Q: The target is a Legionella protein with an antitoxin Xre/MbcA/ParS-like toxin-binding domain: MLSNTNKLMNYFKDPIKEIEIIRKGINPDLIESFLNDQSFVVKDVLSRLKITTSTYFAKKKDHKLLDSGSTEKFLRLISVVKNAEEILGSQEGKNWLYKKIPSLGDQIPMDLLDTEAGHRLVDQALLQIKYGIYN

The starting minibinder is: SPNEVEAKLGNEEQLEDYLALVEALAKKMGIKISISVGRDDDGNYVVRVRIDEPNPRRVARFKKLASTAARAVRKGVELEEILLFFAILLS

Backbone model:
């Protein structure tokens, strides 16, 4: 029992694990569990991230891992959801991600997460809110 | 109960995986938990995790991750995959 828990704690210590997940791919059932617990609609998220629905569900049906590109998109989403929750609160952070934001040229943050450049803009907007810096 | 989360597991392997995950999660988050295990009328293992934590946001975060763990375990996701995912979520 204790040795099993200690082995598991080693995963929390290794910062290279994100690279391993990107290269291996994320299990779609893990993604859906996370999205459902955060009250996201899976098909809406797939559409906004520009992930082909038929390809995604074929992988899920066949118990296969996602490709590295799709995996990176989901990791960006997870990072943004986590940051928005920390800065704005759980419901308020989610609401913000779906609103048109003036500092983002009236774009919706959820629509910017299909690219790394868009992800960086959303992160910058959240940091401006956290520290009270507005442009 | 707001400070309790319940999960049902269909076999001993799932039960052991879930128990290891919630213990590791609690340790990583610095949250004290108490675990009880029973059986229901259908023969499922029923795990009740009582969360001894005064901050309600930390309680809610633990419950969401524990719920994710239970669903992933029931879907046959490997323990290592769930742990790596949690490492990202908690980093």
């Amino acid at each position: 029992m204790l040795s099993n828990t200690n082995k598991l704690m080693n995963y929390f210590k290794d910062p290279i694990k994100e690279i391993e997940i990107i290269r291996k791919g994320i299990n779609p059932d893990l993604i859906e569990s996370f999205l459902n617990d955060q009250s996201f609609v899976v098909k809406d998220v797939l559409s906004r991230l520009k992930i082909t629905t038929s390809t995604y569900f074929a992988k899920k049906k066949d118990h296969k891992l996602l490709d590295s590109g799709s995996t990176e998109k989901f990791l960006r989403l997870i990072s943004v959801v986590k940051n928005a929750e920390e800065i704005l609160g759980s419901q308020e952070g989610k609401n913000w991600l779906y609103k048109k934001i003036p500092s983002l040229g009236d774009q919706i943050p959820m629509d910017l997460l299909d690219t790394e450049a868009g992800h960086r803009l959303v992160d910058q907007a959240l940091l401006q809110i956290k520290y009270g810096i507005y442009n | 109960s707001p400070n309790e989360v319940e999960a049902k597991l269909g076999n001993e392997e799932q039960l052991e995986d879930y128990l290891a995950l919630v213990e590791a999660l609690a340790k990583k988050m610095g949250i004290k938990i108490s675990i009880s295990v029973g059986r229901d009328d259908d023969g499922n293992y029923v795990v009740r995790v009582r969360i001894d934590e005064p901050n309600p946001r930390r309680v809610a975060r633990f419950k969401k991750l524990a719920s994710t763990a239970a669903r992933a375990v029931r879907k046959g996701v490997e323990l290592e995959e769930i742990l790596l995912f949690f490492a990202i979520l908690l980093s």

Where do they meet?

A: The binder's third helix lies against a largely hydrophobic surface that includes target Leu8, Tyr11, Phe12, Leu30 and Ile78. Its first helix reaches target Met9, and its second meets target Ser33 and Asp37. All structures and binding outcomes here are computed, not measured.

Q: Call the best design so far the template. Does valine in place of binder Glu81 reduce its hold?

A: Yes, the predicted hold is reduced. Glu81, in the third helix, hydrogen-bonds to target Asn27, which valine's side chain cannot do. The variant cannot be placed reliably on the target, so that explanation is tentative.

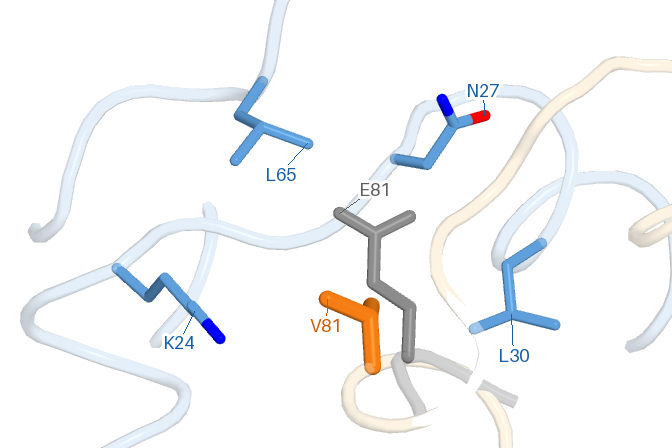
Valine (orange) in place of Glu81 (gray), near target Lys24 and Asn27 (blue). Dashes in these pictures mark polar contacts in a single prediction; a bond that most other predictions lack is treated as absent in the text.

Q: Estimate the effect of aspartate in place of Glu81 with leucine in place of Phe85.

A: Predicted binding is likely maintained, and the template stays. Aspartate trades the bond to target Asn27 for a salt bridge with target Lys24. Leucine, a turn along the helix, keeps target Leu30, Phe34 and Ile78 but loses Ile26.

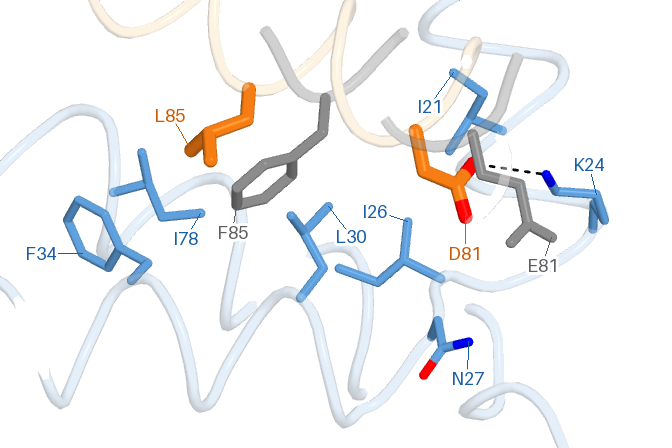
Aspartate in place of Glu81 and leucine in place of Phe85, near target Lys24 and Leu30.

Q: With tyrosine in place of Thr68 and serine in place of Lys75, does the binder retain less affinity?

A: No, it is predicted to retain about the same, so neither is kept. On the second helix, tyrosine exchanges threonine's hydrogen bonds to target Asp37 for packing against target Phe34 and Asp37. Serine only grazes target Asp29, where lysine rests.

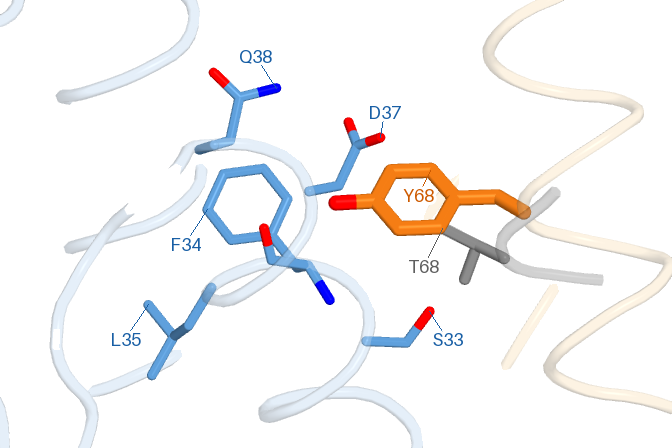
Tyrosine in place of Thr68, near target Phe34 and Asp37.

Q: Should alanine in place of Leu83 with leucine in place of Phe85 be avoided?

A: No, the pair greatly boosts predicted binding and enters the template. Ala83 keeps target Tyr11 but loses Leu8, while Leu85 keeps target Leu30 and Ile78 but loses Ile26 and Phe34. Binder Leu21 now reaches target Leu8. Smaller side chains may let the helices settle better, though neither change is tested alone.

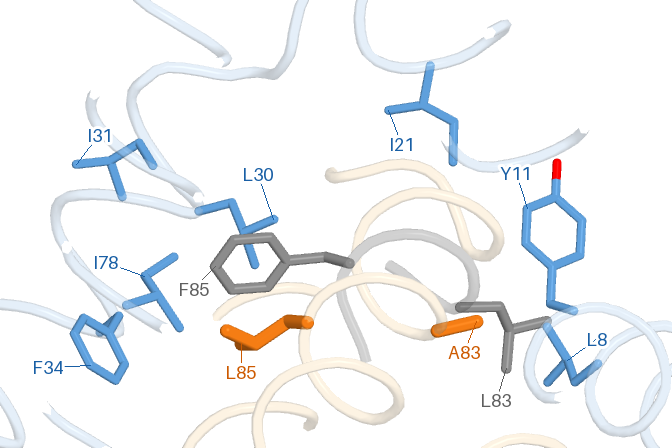
Alanine in place of Leu83 and leucine in place of Phe85, near target Tyr11 and Ile78.

Q: How would binding shift with leucine in place of Phe86?

A: It is expected to weaken sharply. Either side chain meets target Phe12 from the third helix, so the contacts alone do not explain this. Two aromatic rings may simply fit together better.

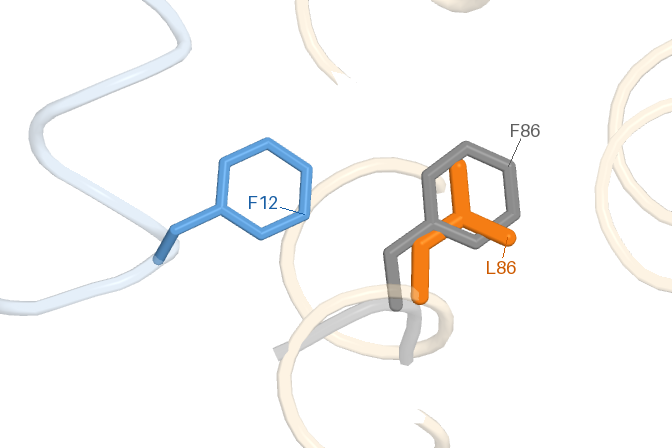
Leucine in place of Phe86, beside target Phe12.

Q: Does serine in place of Glu81 loosen the binder's hold?

A: Yes, the modelled hold is much weaker. In this template, glutamate lies against target Ile26 and hydrogen-bonds to the backbone of target Asn27. Serine only skims target Ile26 and Leu30, and is probably too short to make that bond.

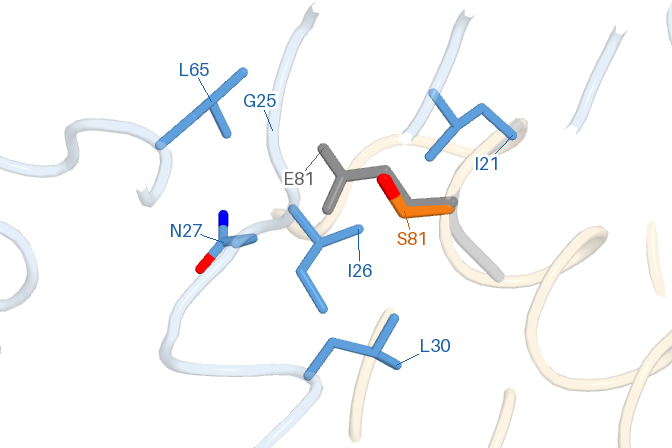
Serine in place of Glu81, near target Ile26 and Asn27.

Q: Estimate whether lysine in place of Arg71 improves, impairs or maintains binding.

A: It likely maintains predicted binding, and arginine stays. Both form a salt bridge from the second helix to target Asp37, suggesting that either positive charge serves.

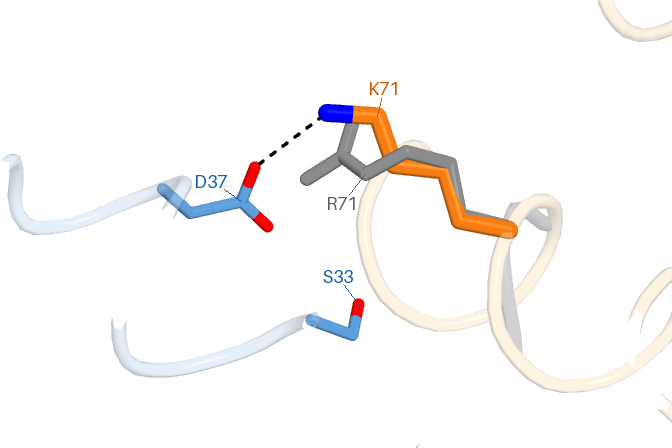
Lysine in place of Arg71, near target Ser33 and Asp37.

Q: Does the variant with glutamine in place of Glu81 retain less affinity than the template?

A: No, its computed affinity is similar, and the template stands. Glutamine keeps the packing with target Ile26 and the bond to target Asn27, adding one to the backbone of target Gly25. Reach and hydrogen bonding seem to matter more than charge along this loop.

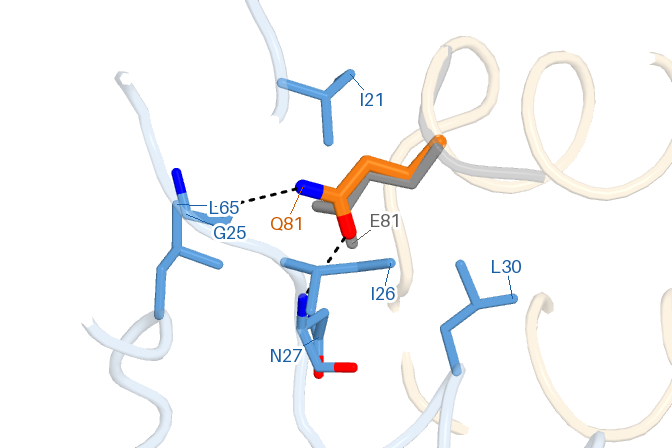
Glutamine in place of Glu81, near target Gly25, Ile26 and Asn27.

Q: Should histidine in place of Lys27 with leucine in place of Glu80 be avoided?

A: Not necessarily; the pair is predicted to be neutral, though it is not kept. Histidine, on the first helix, retains target Met9 but loses Thr5. On the third, leucine gives up glutamate's hydrogen bond to target Tyr11 and salt bridge with target Lys24, lying against target Lys7 and Tyr11. New packing by binder Leu79, Ala83 and Leu84 may compensate.

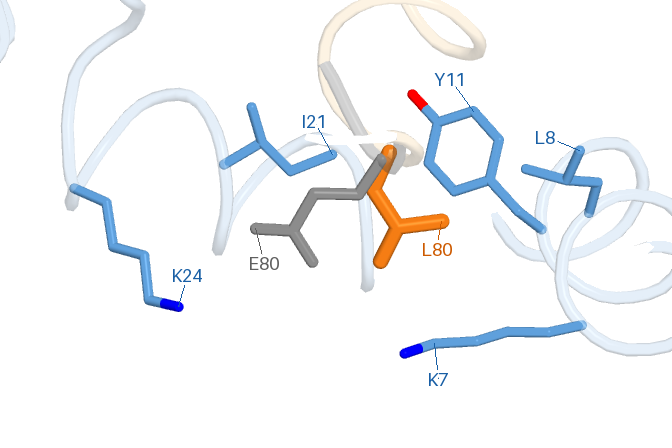
Leucine in place of Glu80, near target Lys7, Tyr11 and Lys24.

Q: How would binding shift with phenylalanine in place of Glu80?

A: It would weaken greatly, by prediction. The same polar bonds disappear, the ring meets target Leu8, and binder Val77 and Glu81 lose their packing against the target loop. Since leucine is tolerated in the previous pair, the ring's bulk may be the trouble.

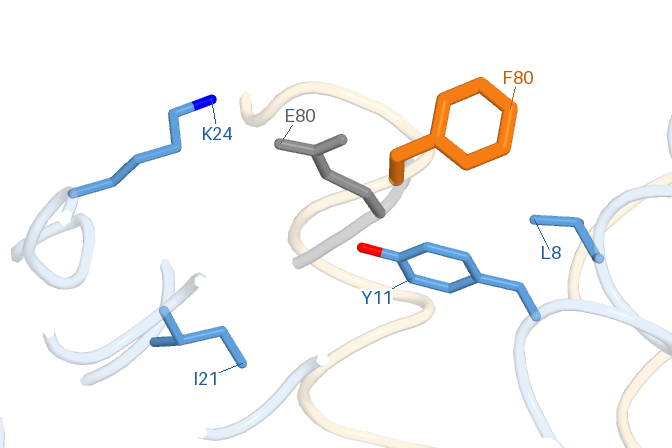
Phenylalanine in place of Glu80, near target Leu8 and Tyr11.

Q: Does methionine in place of Phe86 reduce the hold?

A: Yes, the predicted hold is reduced. Methionine still touches target Phe12, but like leucine it may be an imperfect substitute for a flat ring.

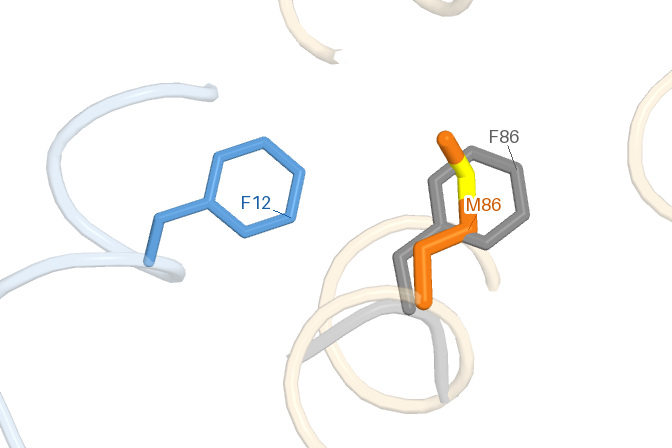
Methionine in place of Phe86, beside target Phe12.

Q: Estimate the effect of isoleucine in place of Leu21 with phenylalanine in place of Glu80.

A: The pair is expected to impair binding severely. Isoleucine preserves the first helix's contact with target Leu8. Phenylalanine now rests on target Tyr11, but glutamate's polar bonds and the loop packing are again lost, consistent with a poorly fitting ring.

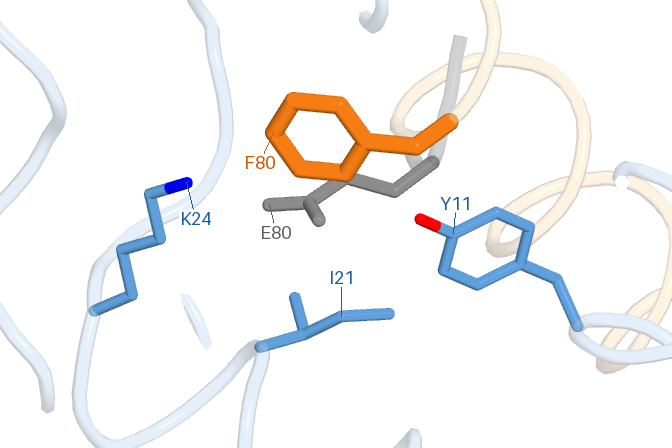
Phenylalanine in place of Glu80, near target Tyr11, Ile21 and Lys24.

Q: Does phenylalanine in place of Ile82 leave the binder with less affinity?

A: Yes, far less in the prediction. Isoleucine, on the third helix, scarcely reaches target Leu30, whereas phenylalanine packs against it. That added contact does not explain the drop, though crowding is possible.

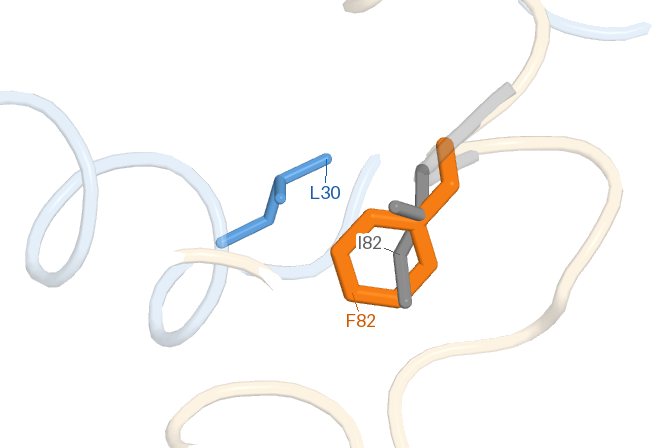
Phenylalanine in place of Ile82, beside target Leu30.

Q: Should asparagine in place of Ala72 be avoided?

A: No, it boosts predicted binding, and this variant becomes the template. Alanine, on the second helix, only brushes target Leu30 and Ser33. Asparagine packs against the former and hydrogen-bonds to the latter, apparently outweighing a few contacts lost elsewhere.

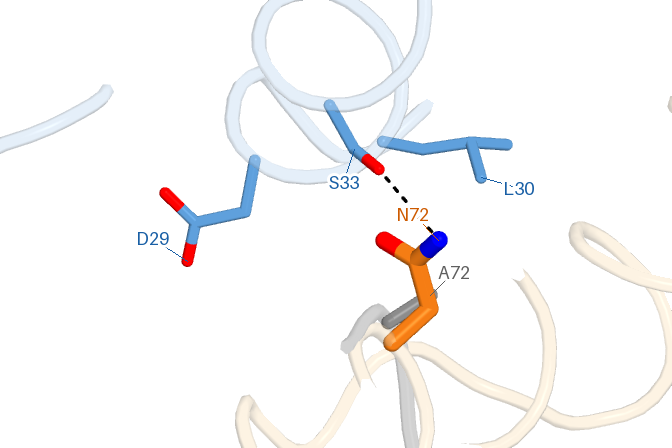
Asparagine in place of Ala72, near target Leu30 and Ser33.

Q: How would binding shift with methionine in place of Lys27 and leucine in place of Phe86?

A: Modelled binding would probably not shift, so the template stays. Methionine keeps target Met9 but loses lysine's hydrogen bond to target Asn6, and leucine still meets target Phe12. New salt bridges, from binder Lys64 to target Glu85 and binder Lys75 to target Asp37, may offset leucine's earlier cost. The template also differs now, so methionine cannot take the credit.

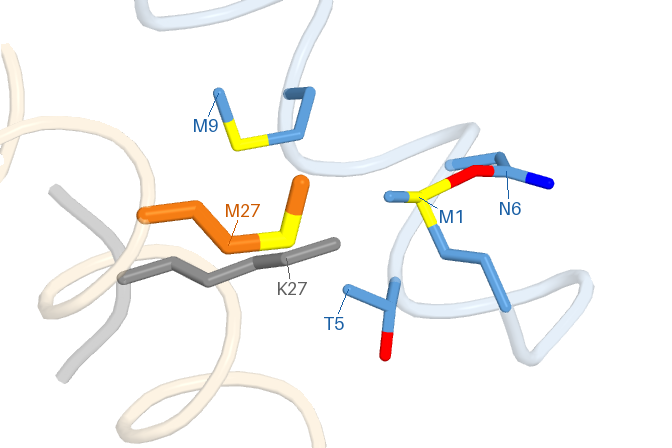
Methionine in place of Lys27, near target Asn6 and Met9.

Q: Does phenylalanine in place of Thr68 reduce the hold?

A: No, the predicted hold becomes firmer, and the change is kept. Threonine has little contact with target Ser33 and Asp37 in this template, while the ring covers target Leu30, Ser33 and Phe34, plausibly burying more hydrophobic surface. The neutral tyrosine variant differs in carrying a second change and replacing a threonine that still makes hydrogen bonds.

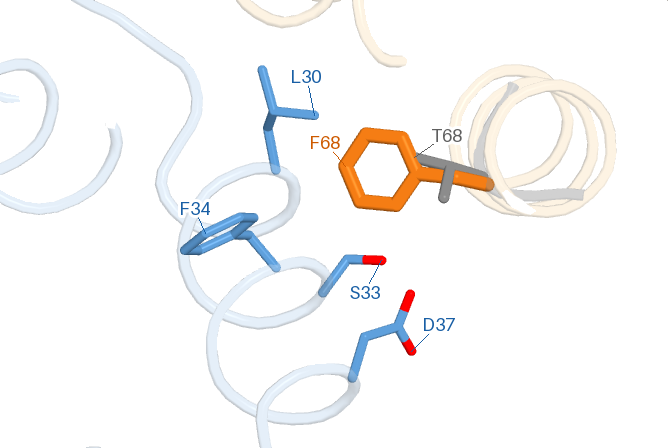
Phenylalanine in place of Thr68, near target Leu30, Ser33 and Phe34.

Q: Which design comes out best overall?

A: The binder carrying Phe68, Asn72, Ala83 and Leu85, which has a confidently modelled interface and far better predicted binding than the start: SPNEVEAKLGNEEQLEDYLALVEALAKKMGIKISISVGRDDDGNYVVRVRIDEPNPRRVARFKKLASFAARNVRKGVELEEIALLFAILLS

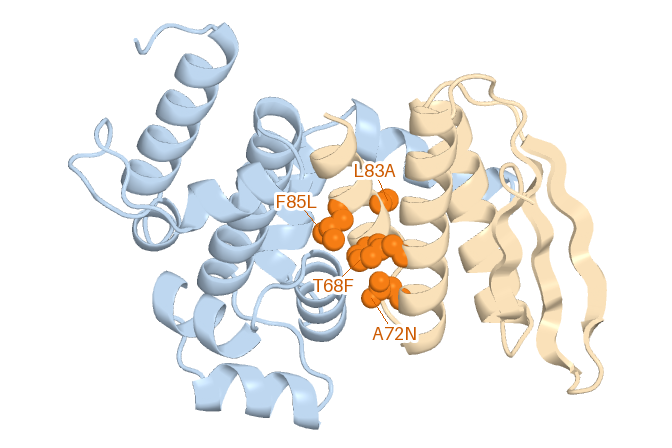
The final complex, with the target pale blue, the binder pale orange and the changed side chains as orange spheres.

Q: What does this target want from a binder?

A: The predictions favor a hydrophobic third helix without excess bulk. Binder Ala83 and Leu85 work as a pair, the first against target Leu8 and Tyr11, the second against target Leu30 and Ile78. They also favor an aromatic ring at binder position 86, facing target Phe12, and glutamate or glutamine at 81 to reach the backbone of target Asn27.

On the binder's second helix, they favor phenylalanine at 68, asparagine at 72 to bond with target Ser33, and either arginine or lysine at 71 opposite target Asp37. They disfavor valine or serine at binder position 81, phenylalanine at 80 or 82, and leucine or methionine as a lone change at 86.